The binder covered a mostly helical surface of a bacterial GIY-YIG domain-containing protein. At one end, tryptophans lay among positively charged side chains. At the other, helix leucines met a strand to form a hydrophobic patch, with a glutamate between the two regions.

The target sequence: MEYFVYIMTNKSKGTLYIGITNNLIRRVYEHKNELTDGFTKKYKIKRLVHFEVFDYVHNALQREKTLKHWKRDWKIRLIEELNPQWKDLWETICS

The starting binder, an antibody Fv: VH: QITLKESGPTLVKPTQTLTLTCTFSGFSLTTYVVGVSWIRQPPGKALEWLALINYADVTLNNPSLKSRLTVTKDTSKNQVVLTMTNMDPVDTATYYCARLGIGFYHDYWGQGTLVTVSS VL: DIQMTQSPSSLSTSVGDRVTITCRASQGIEPFLAWYQQKPGKAPKLLIYEAASLQSGVASRFSGSGSGTDFTFTISSLQPEDVATYFCQQLYEKPVTFGQGTKLEIK

The predicted pose of the binder on its target:
Amino acid sequence: MEYFVYIMTNKSKGTLYIGITNNLIRRVYEHKNELTDGFTKKYKIKRLVHFEVFDYVHNALQREKTLKHWKRDWKIRLIEELNPQWKDLWETICS
Amino acid sequence: QITLKESGPTLVKPTQTLTLTCTFSGFSLTTYVVGVSWIRQPPGKALEWLALINYADVTLNNPSLKSRLTVTKDTSKNQVVLTMTNMDPVDTATYYCARLGIGFYHDYWGQGTLVTVSS
Amino acid sequence: DIQMTQSPSSLSTSVGDRVTITCRASQGIEPFLAWYQQKPGKAPKLLIYEAASLQSGVASRFSGSGSGTDFTFTISSLQPEDVATYFCQQLYEKPVTFGQGTKLEIK
Repeated sequence: MEYFVYIMTNKSKGTLYIGITNNLIRRVYEHKNELTDGFTKKYKIKRLVHFEVFDYVHNALQREKTLKHWKRDWKIRLIEELNPQWKDLWETICS
Repeated sequence: QITLKESGPTLVKPTQTLTLTCTFSGFSLTTYVVGVSWIRQPPGKALEWLALINYADVTLNNPSLKSRLTVTKDTSKNQVVLTMTNMDPVDTATYYCARLGIGFYHDYWGQGTLVTVSS
Repeated sequence: DIQMTQSPSSLSTSVGDRVTITCRASQGIEPFLAWYQQKPGKAPKLLIYEAASLQSGVASRFSGSGSGTDFTFTISSLQPEDVATYFCQQLYEKPVTFGQGTKLEIK
């Protein structure tokens, strides 16, 4: 079973949202279509810019907590390491 | 099981072009947000990062070697190829390929291949 | 480029001893620092990433700490299989750079 910790945004260097799921495609689809009330719907956060994959839920939960406490600059550098153009990774995970 | 393996010549002459191939398995440069780096280690010296190619064909080269390096990939073969021009004896080193993966650190490395540059 | 300075360059100590190796960056890099172990004739092995996070499958006697420019790698109780060269790496900016390494031996 795979678990995902992911980062979404509304624009390059925009508002960042960190989440966890065992179904990344379904969860990003829900965000893109505003199917869940809350932070991402309020700020129109629809672009997937980063994700990490884990085999064990405990490791993913710990990673999510760590990233949520990171400074904004650290999260931006993490994203830009492999996604310097802030591309929406939706097509990557759907292919 | 993630693995990487370097292949290519072990002896080249000064001024020749070196071509090394990294063949990997257990991951793909088409479906994951990952990269492959080339890193070398001269005998008894520190590791030196050479270049990176990622899943989206973005390449980054060490500026000190920029004009000498070309990195390409063949995703159908799970291969990344390094080409380094105008070899010199100071380029004698063990050459590694490594995956830039979870946390975006080099988490899996090939065993390396020693390349000797001499006349 | 960011310079990574390790100390000591070599260290000889006894099984069971606590080992401490330090790494200093020429500018702030937190948390983008990794520690690697390299045994003779072998490829490097990632031990610690993001300054303090233990890589999966790595023994718990290994740890990392530090902030800003100053980072520490610790082996809480040295084992015979820990004989190796240890080095740090920054990934704060390109080109990524490595420390010169610390050769660890058992007396």

Residues are numbered sequentially along each chain, not by an antibody convention. All structures and shifts in binding were computed, not measured.

At the outset, heavy-chain V33, Y55, L100 and F104 covered the patch around target L82 and L89. Light-chain E30, P31 and F32 gathered around target W74, while light-chain E50 and K94 formed salt bridges with target R63 and E81, respectively. Each candidate was built on, and compared with, the best design so far, called the incumbent.

## Candidate 1

In the heavy-chain T30V + light-chain P31Y variant, the predicted hold on the target was far weaker. Heavy-chain T30 had only grazed target T92 and S95, whereas light-chain P31 had rested against target W70 and W74. The variant could not be placed reliably, so its contacts were unknown. Tyrosine may have crowded the tryptophans, or valine may have removed a useful hydroxyl. Neither change was kept.

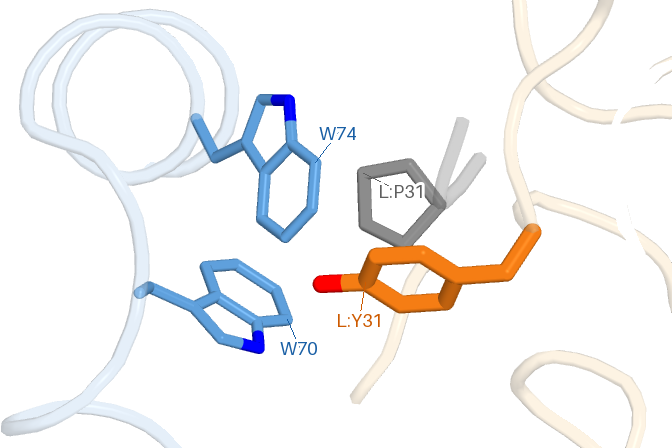
Light-chain P31Y beside target W70 and W74, with the old side chain gray, the new one orange and target residues blue. Dashes in these pictures mark polar contacts in a single prediction; the text follows the consensus of the predictions, so the two can differ.

## Candidate 2

Heavy-chain T31R + light-chain E30R was a probable impairment to predicted binding. Heavy-chain T31 had brushed target T92, and light-chain E30 had lain against target W74, hydrogen-bonding to it through its backbone. No dependable complex emerged. An arginine at light-chain position 30 might have been repelled by nearby target K71, although either change could have been responsible. The starting design stayed.

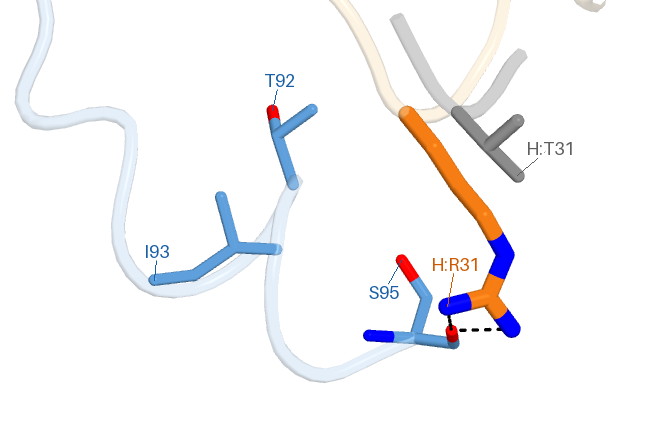
Heavy-chain T31R with target T92, I93 and S95.

## Candidate 3

In predicted binding, heavy-chain F104T + light-chain P31I made the binder superior to the incumbent. The smaller heavy-chain T104 kept contact with target E81 and L82 but gave up H50 and L78. Light-chain I31 lay against target W70 and W74, as proline had.

Next door, light-chain E30 gained a salt bridge to target K71 and exchanged its backbone hydrogen bond to W74 for a side-chain one. Heavy-chain L100 lost target E81, and light-chain F32 lost target W70. Removing the rigid proline may have let the loop settle more favorably, but neither change was tested alone. Both were carried forward.

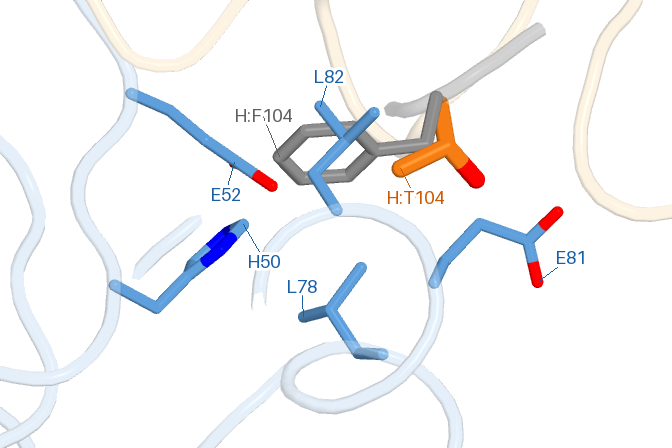
Heavy-chain F104T with target H50, E52, L78, E81 and L82.

## Candidate 4

Relative to the incumbent, light-chain E50I was predicted to be a far poorer binder. This CDR-L2 glutamate had paired with target R63 and leaned on W70, and without it no trustworthy arrangement was found. Isoleucine can pack against a ring but cannot balance an arginine's charge, so the lost salt bridge was the likely cause. Glutamate was retained.

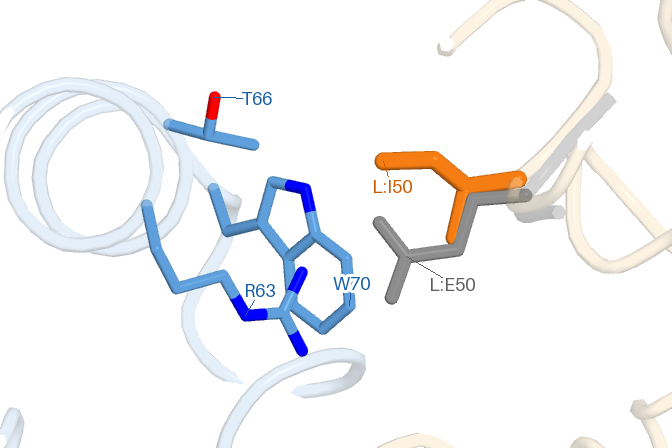
Light-chain E50I, laid onto the earlier design's pose, with target R63, T66 and W70.

## Candidate 5

Next came heavy-chain Y32N + light-chain F32Q, which badly hurt modelled binding. Heavy-chain Y32 had only skimmed target F51, while light-chain F32 had sat against target W74 and R77. The variant's position was uncertain. Both changes replaced a ring with a polar amide, and the more closely engaged phenylalanine was plausibly the greater loss. The pair was dropped.

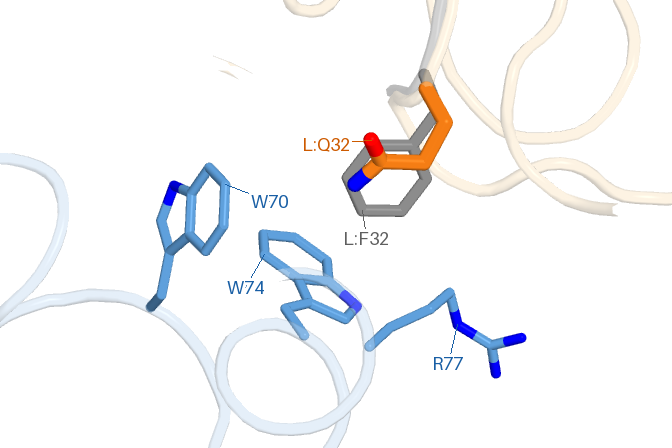
Light-chain F32Q with target W70, W74 and R77.

## Candidate 6

With light-chain K94Y, the computed grip on the target was weaker. The CDR-L3 lysine had formed a salt bridge with target E81, which tyrosine scarcely reached. Light-chain F32 regained contact with target W70, but that apparently did not make up for the lost charge pair. Lysine stayed.

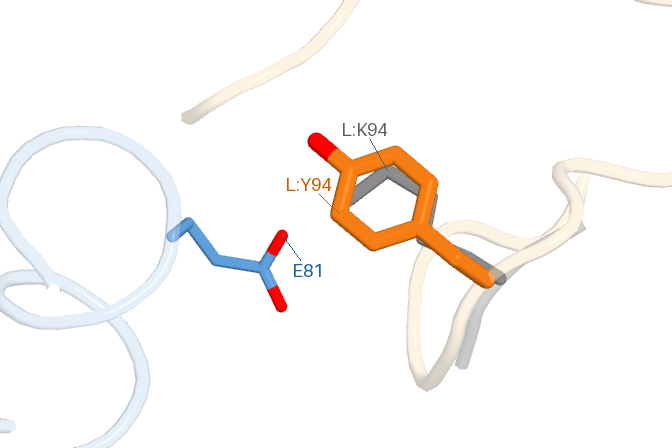
Light-chain K94Y beside target E81.

## Candidate 7

Heavy-chain V33L + light-chain I31M came out as a likely setback for predicted binding. Heavy-chain L33 kept target L82 and L89 but traded F51 for H50. Light-chain M31 still met target W70 and W74. Elsewhere, heavy-chain Y55 lost target L82, and light-chain E30 lost its bridge to target K71. The longer side chains may have displaced their neighbors, and neither was adopted.

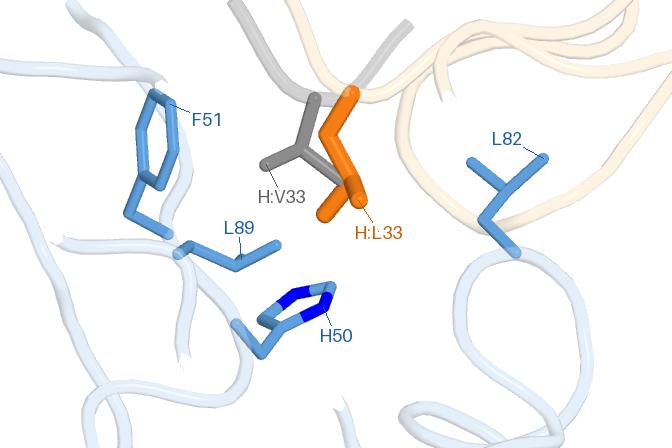
Heavy-chain V33L with target H50, F51, L82 and L89.

## Candidate 8

Heavy-chain L60R + light-chain V96W was expected to surpass the incumbent in binding the target. Heavy-chain position 60 made no lasting target contact as either residue. In CDR-L3, light-chain V96 had made none either, but the larger tryptophan reached target E81. Light-chain S56 also gained a hydrogen bond to target N59. Filling space beside the glutamate was a plausible explanation, though an indirect effect of the arginine could not be excluded. Both changes joined the incumbent.

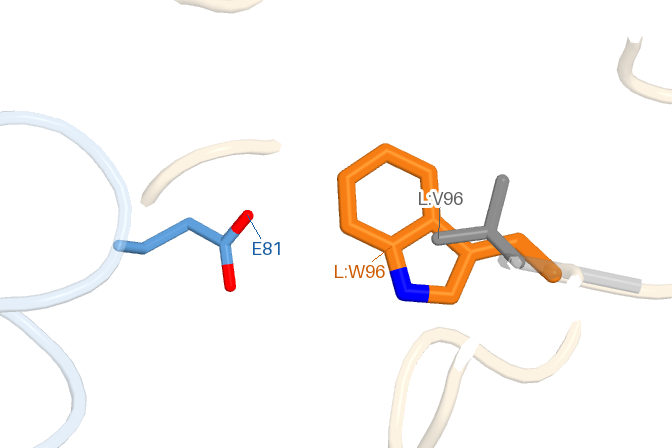
Light-chain V96W beside target E81.

## Candidate 9

Compared with the incumbent, heavy-chain I102F gave a poorer predicted binder. The CDR-H3 isoleucine had rested on target F54, whereas phenylalanine lay against E52 and V53 of the same strand. Heavy-chain Y32 shifted from target V53 to K87 and L89, heavy-chain V33 lost target L89, and heavy-chain N54 lost its hydrogen bond to the target L82 backbone. The ring seemed to fit only by disturbing the other heavy-chain loops, and isoleucine was kept.

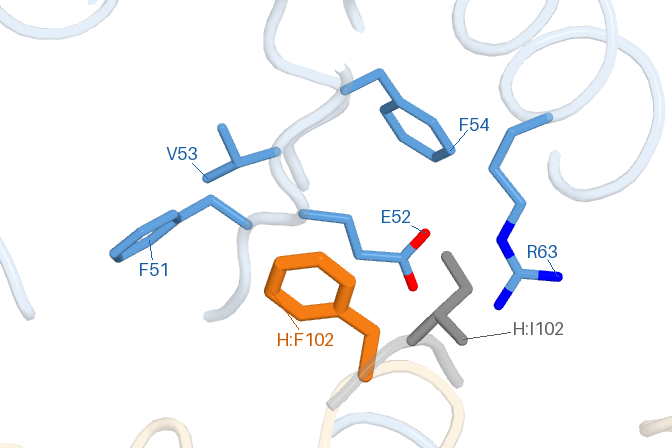
Heavy-chain I102F with target F51, E52, V53, F54 and R63.

## Candidate 10

The next pair was light-chain E50F + light-chain W96K, and it severely harmed computed binding. The old residues had supplied the bridge to target R63 and packing against target W70 and E81. No reliable structure showed what replaced them. Lysine might seem a natural partner for target E81, but the pair again removed the charge facing R63. That echoed light-chain E50I and left the lysine's own effect unresolved. The incumbent stood.

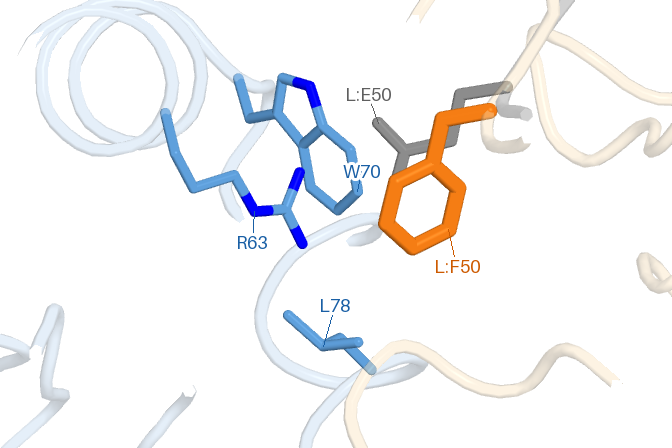
Light-chain E50F with target R63, W70 and L78.

## Candidate 11

In the heavy-chain V33L + heavy-chain T104H variant, the modelled hold was essentially unchanged. Leucine kept target F51 and L89 and exchanged L82 for H50. Histidine kept target E81 and L82, and added packing against L78 and a hydrogen bond to its backbone. Heavy-chain N54 also gained packing against target L82. The changes may have offset each other, or each may have mattered little. The added contacts brought no clear predicted advantage, and the incumbent remained.

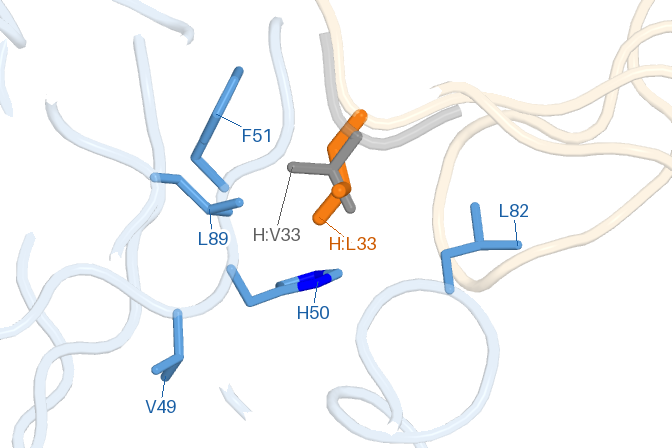
Heavy-chain V33L with target V49, H50, F51, L82 and L89.

## Candidate 12

Heavy-chain Y55W was a probable wash for predicted binding. Like tyrosine, tryptophan at this CDR-H2 position hydrogen-bonded to the target L82 backbone and covered L89. It lost packing against target L82 and replaced a hydrogen bond to N83 with simple contact. Either ring, each carrying a hydrogen-bond donor, seemed to serve, and tyrosine stayed.

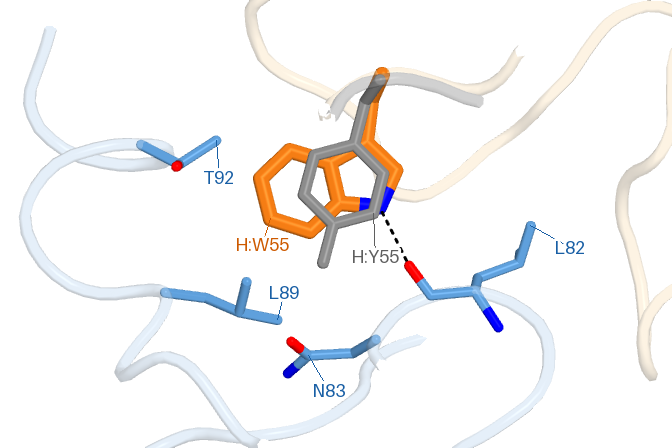
Heavy-chain Y55W with target L82, N83, L89 and T92.

## Candidate 13

In computed binding, light-chain F32Y left the binder far inferior to the incumbent. The ring kept target R77 but lost W74, and light-chain E30 lost both its bridge to target K71 and its packing against W74. Tyrosine adds only a hydroxyl, which suggested a snug site with little tolerance for extra bulk or polarity. Phenylalanine was retained.

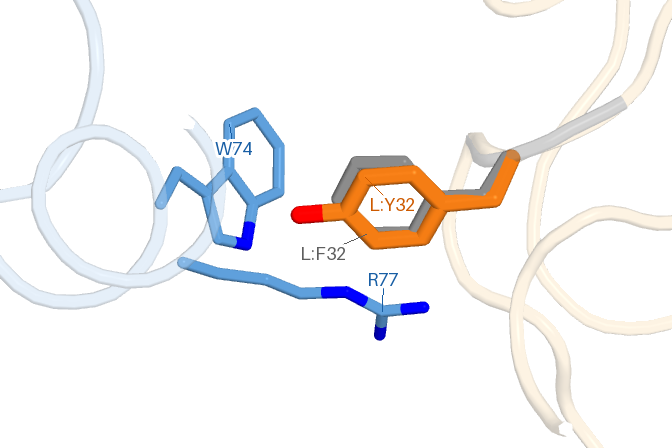
Light-chain F32Y with target W74 and R77.

## Candidate 14

Relative to the incumbent, heavy-chain T30S made a far better predicted binder. Threonine had grazed target T92, and serine only grazed T92 and S95, so its own contacts did not explain the gain.

The larger shifts were in CDR-H2. Heavy-chain N54 moved its hydrogen bond from the backbone of target L82 to that of E81 and settled against L82. Heavy-chain Y55 gained a hydrogen bond to target T92, while heavy-chain V58 lost target P84. Removing a methyl group while keeping the hydroxyl may have let the adjoining loops reseat. The change was kept.

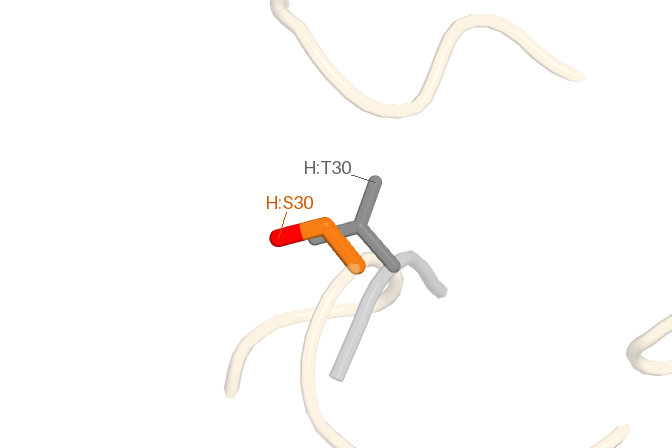
Heavy-chain T30S, with no target residue near enough to be drawn.

## Candidate 15

Then came heavy-chain N54Y + light-chain F32D, which greatly hurt predicted binding. Heavy-chain N54 had fitted against target E81 and L82, and light-chain F32 against target W74 and R77. No convincing complex was obtained. Tyrosine may have been too large for the asparagine's place, and aspartate offered no ring to the tryptophan. The effects could not be separated, and both changes were discarded.

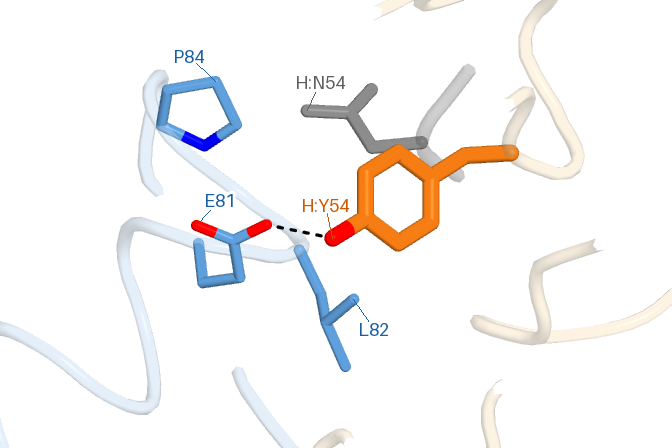
Heavy-chain N54Y with target E81, L82 and P84.

## The resulting design

Candidate 14 was the best overall and was predicted to bind far better than the start. It carried heavy-chain T30S + L60R + F104T and light-chain P31I + V96W.

Its sequence: VH: QITLKESGPTLVKPTQTLTLTCTFSGFSLSTYVVGVSWIRQPPGKALEWLALINYADVTRNNPSLKSRLTVTKDTSKNQVVLTMTNMDPVDTATYYCARLGIGTYHDYWGQGTLVTVSS VL: DIQMTQSPSSLSTSVGDRVTITCRASQGIEIFLAWYQQKPGKAPKLLIYEAASLQSGVASRFSGSGSGTDFTFTISSLQPEDVATYFCQQLYEKPWTFGQGTKLEIK

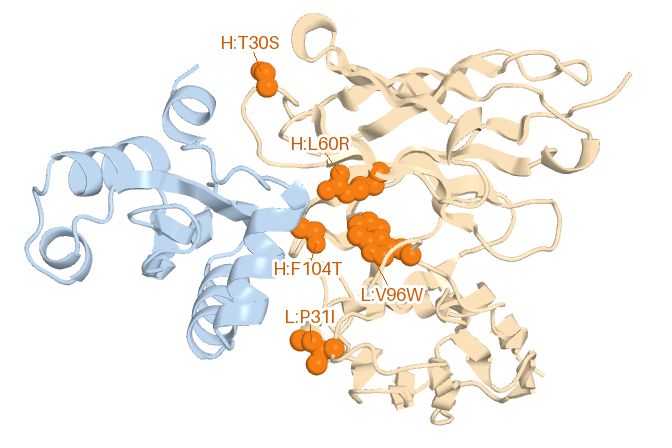
The final complex, with the target pale blue, the binder pale orange and side chains that differ from the start as orange spheres.

## What the target wanted

The predictions favored complementary charges: light-chain E50 facing target R63, light-chain K94 facing target E81, and light-chain E30 facing target K71. Single changes supported the first two, while evidence for the third was indirect. Around target W70 and W74, they favored closely fitting hydrophobic side chains, with isoleucine at light-chain position 31 and especially phenylalanine at 32. Light-chain W96 beside target E81 belonged to a favorable pair.

Over target F51, L82 and L89, the preferred heavy chain had a compact V33, a small hydrogen-bonding N54, and tyrosine or tryptophan at 55. Heavy-chain I102 suited the strand, position 104 did not need a ring, and serine was favored at position 30 on the rim.

The predictions argued against removing the salt bridges, putting polar groups at light-chain position 32, or placing phenylalanine at heavy-chain position 102. They favored side chains that left neighboring loops well seated over those that merely added contacts.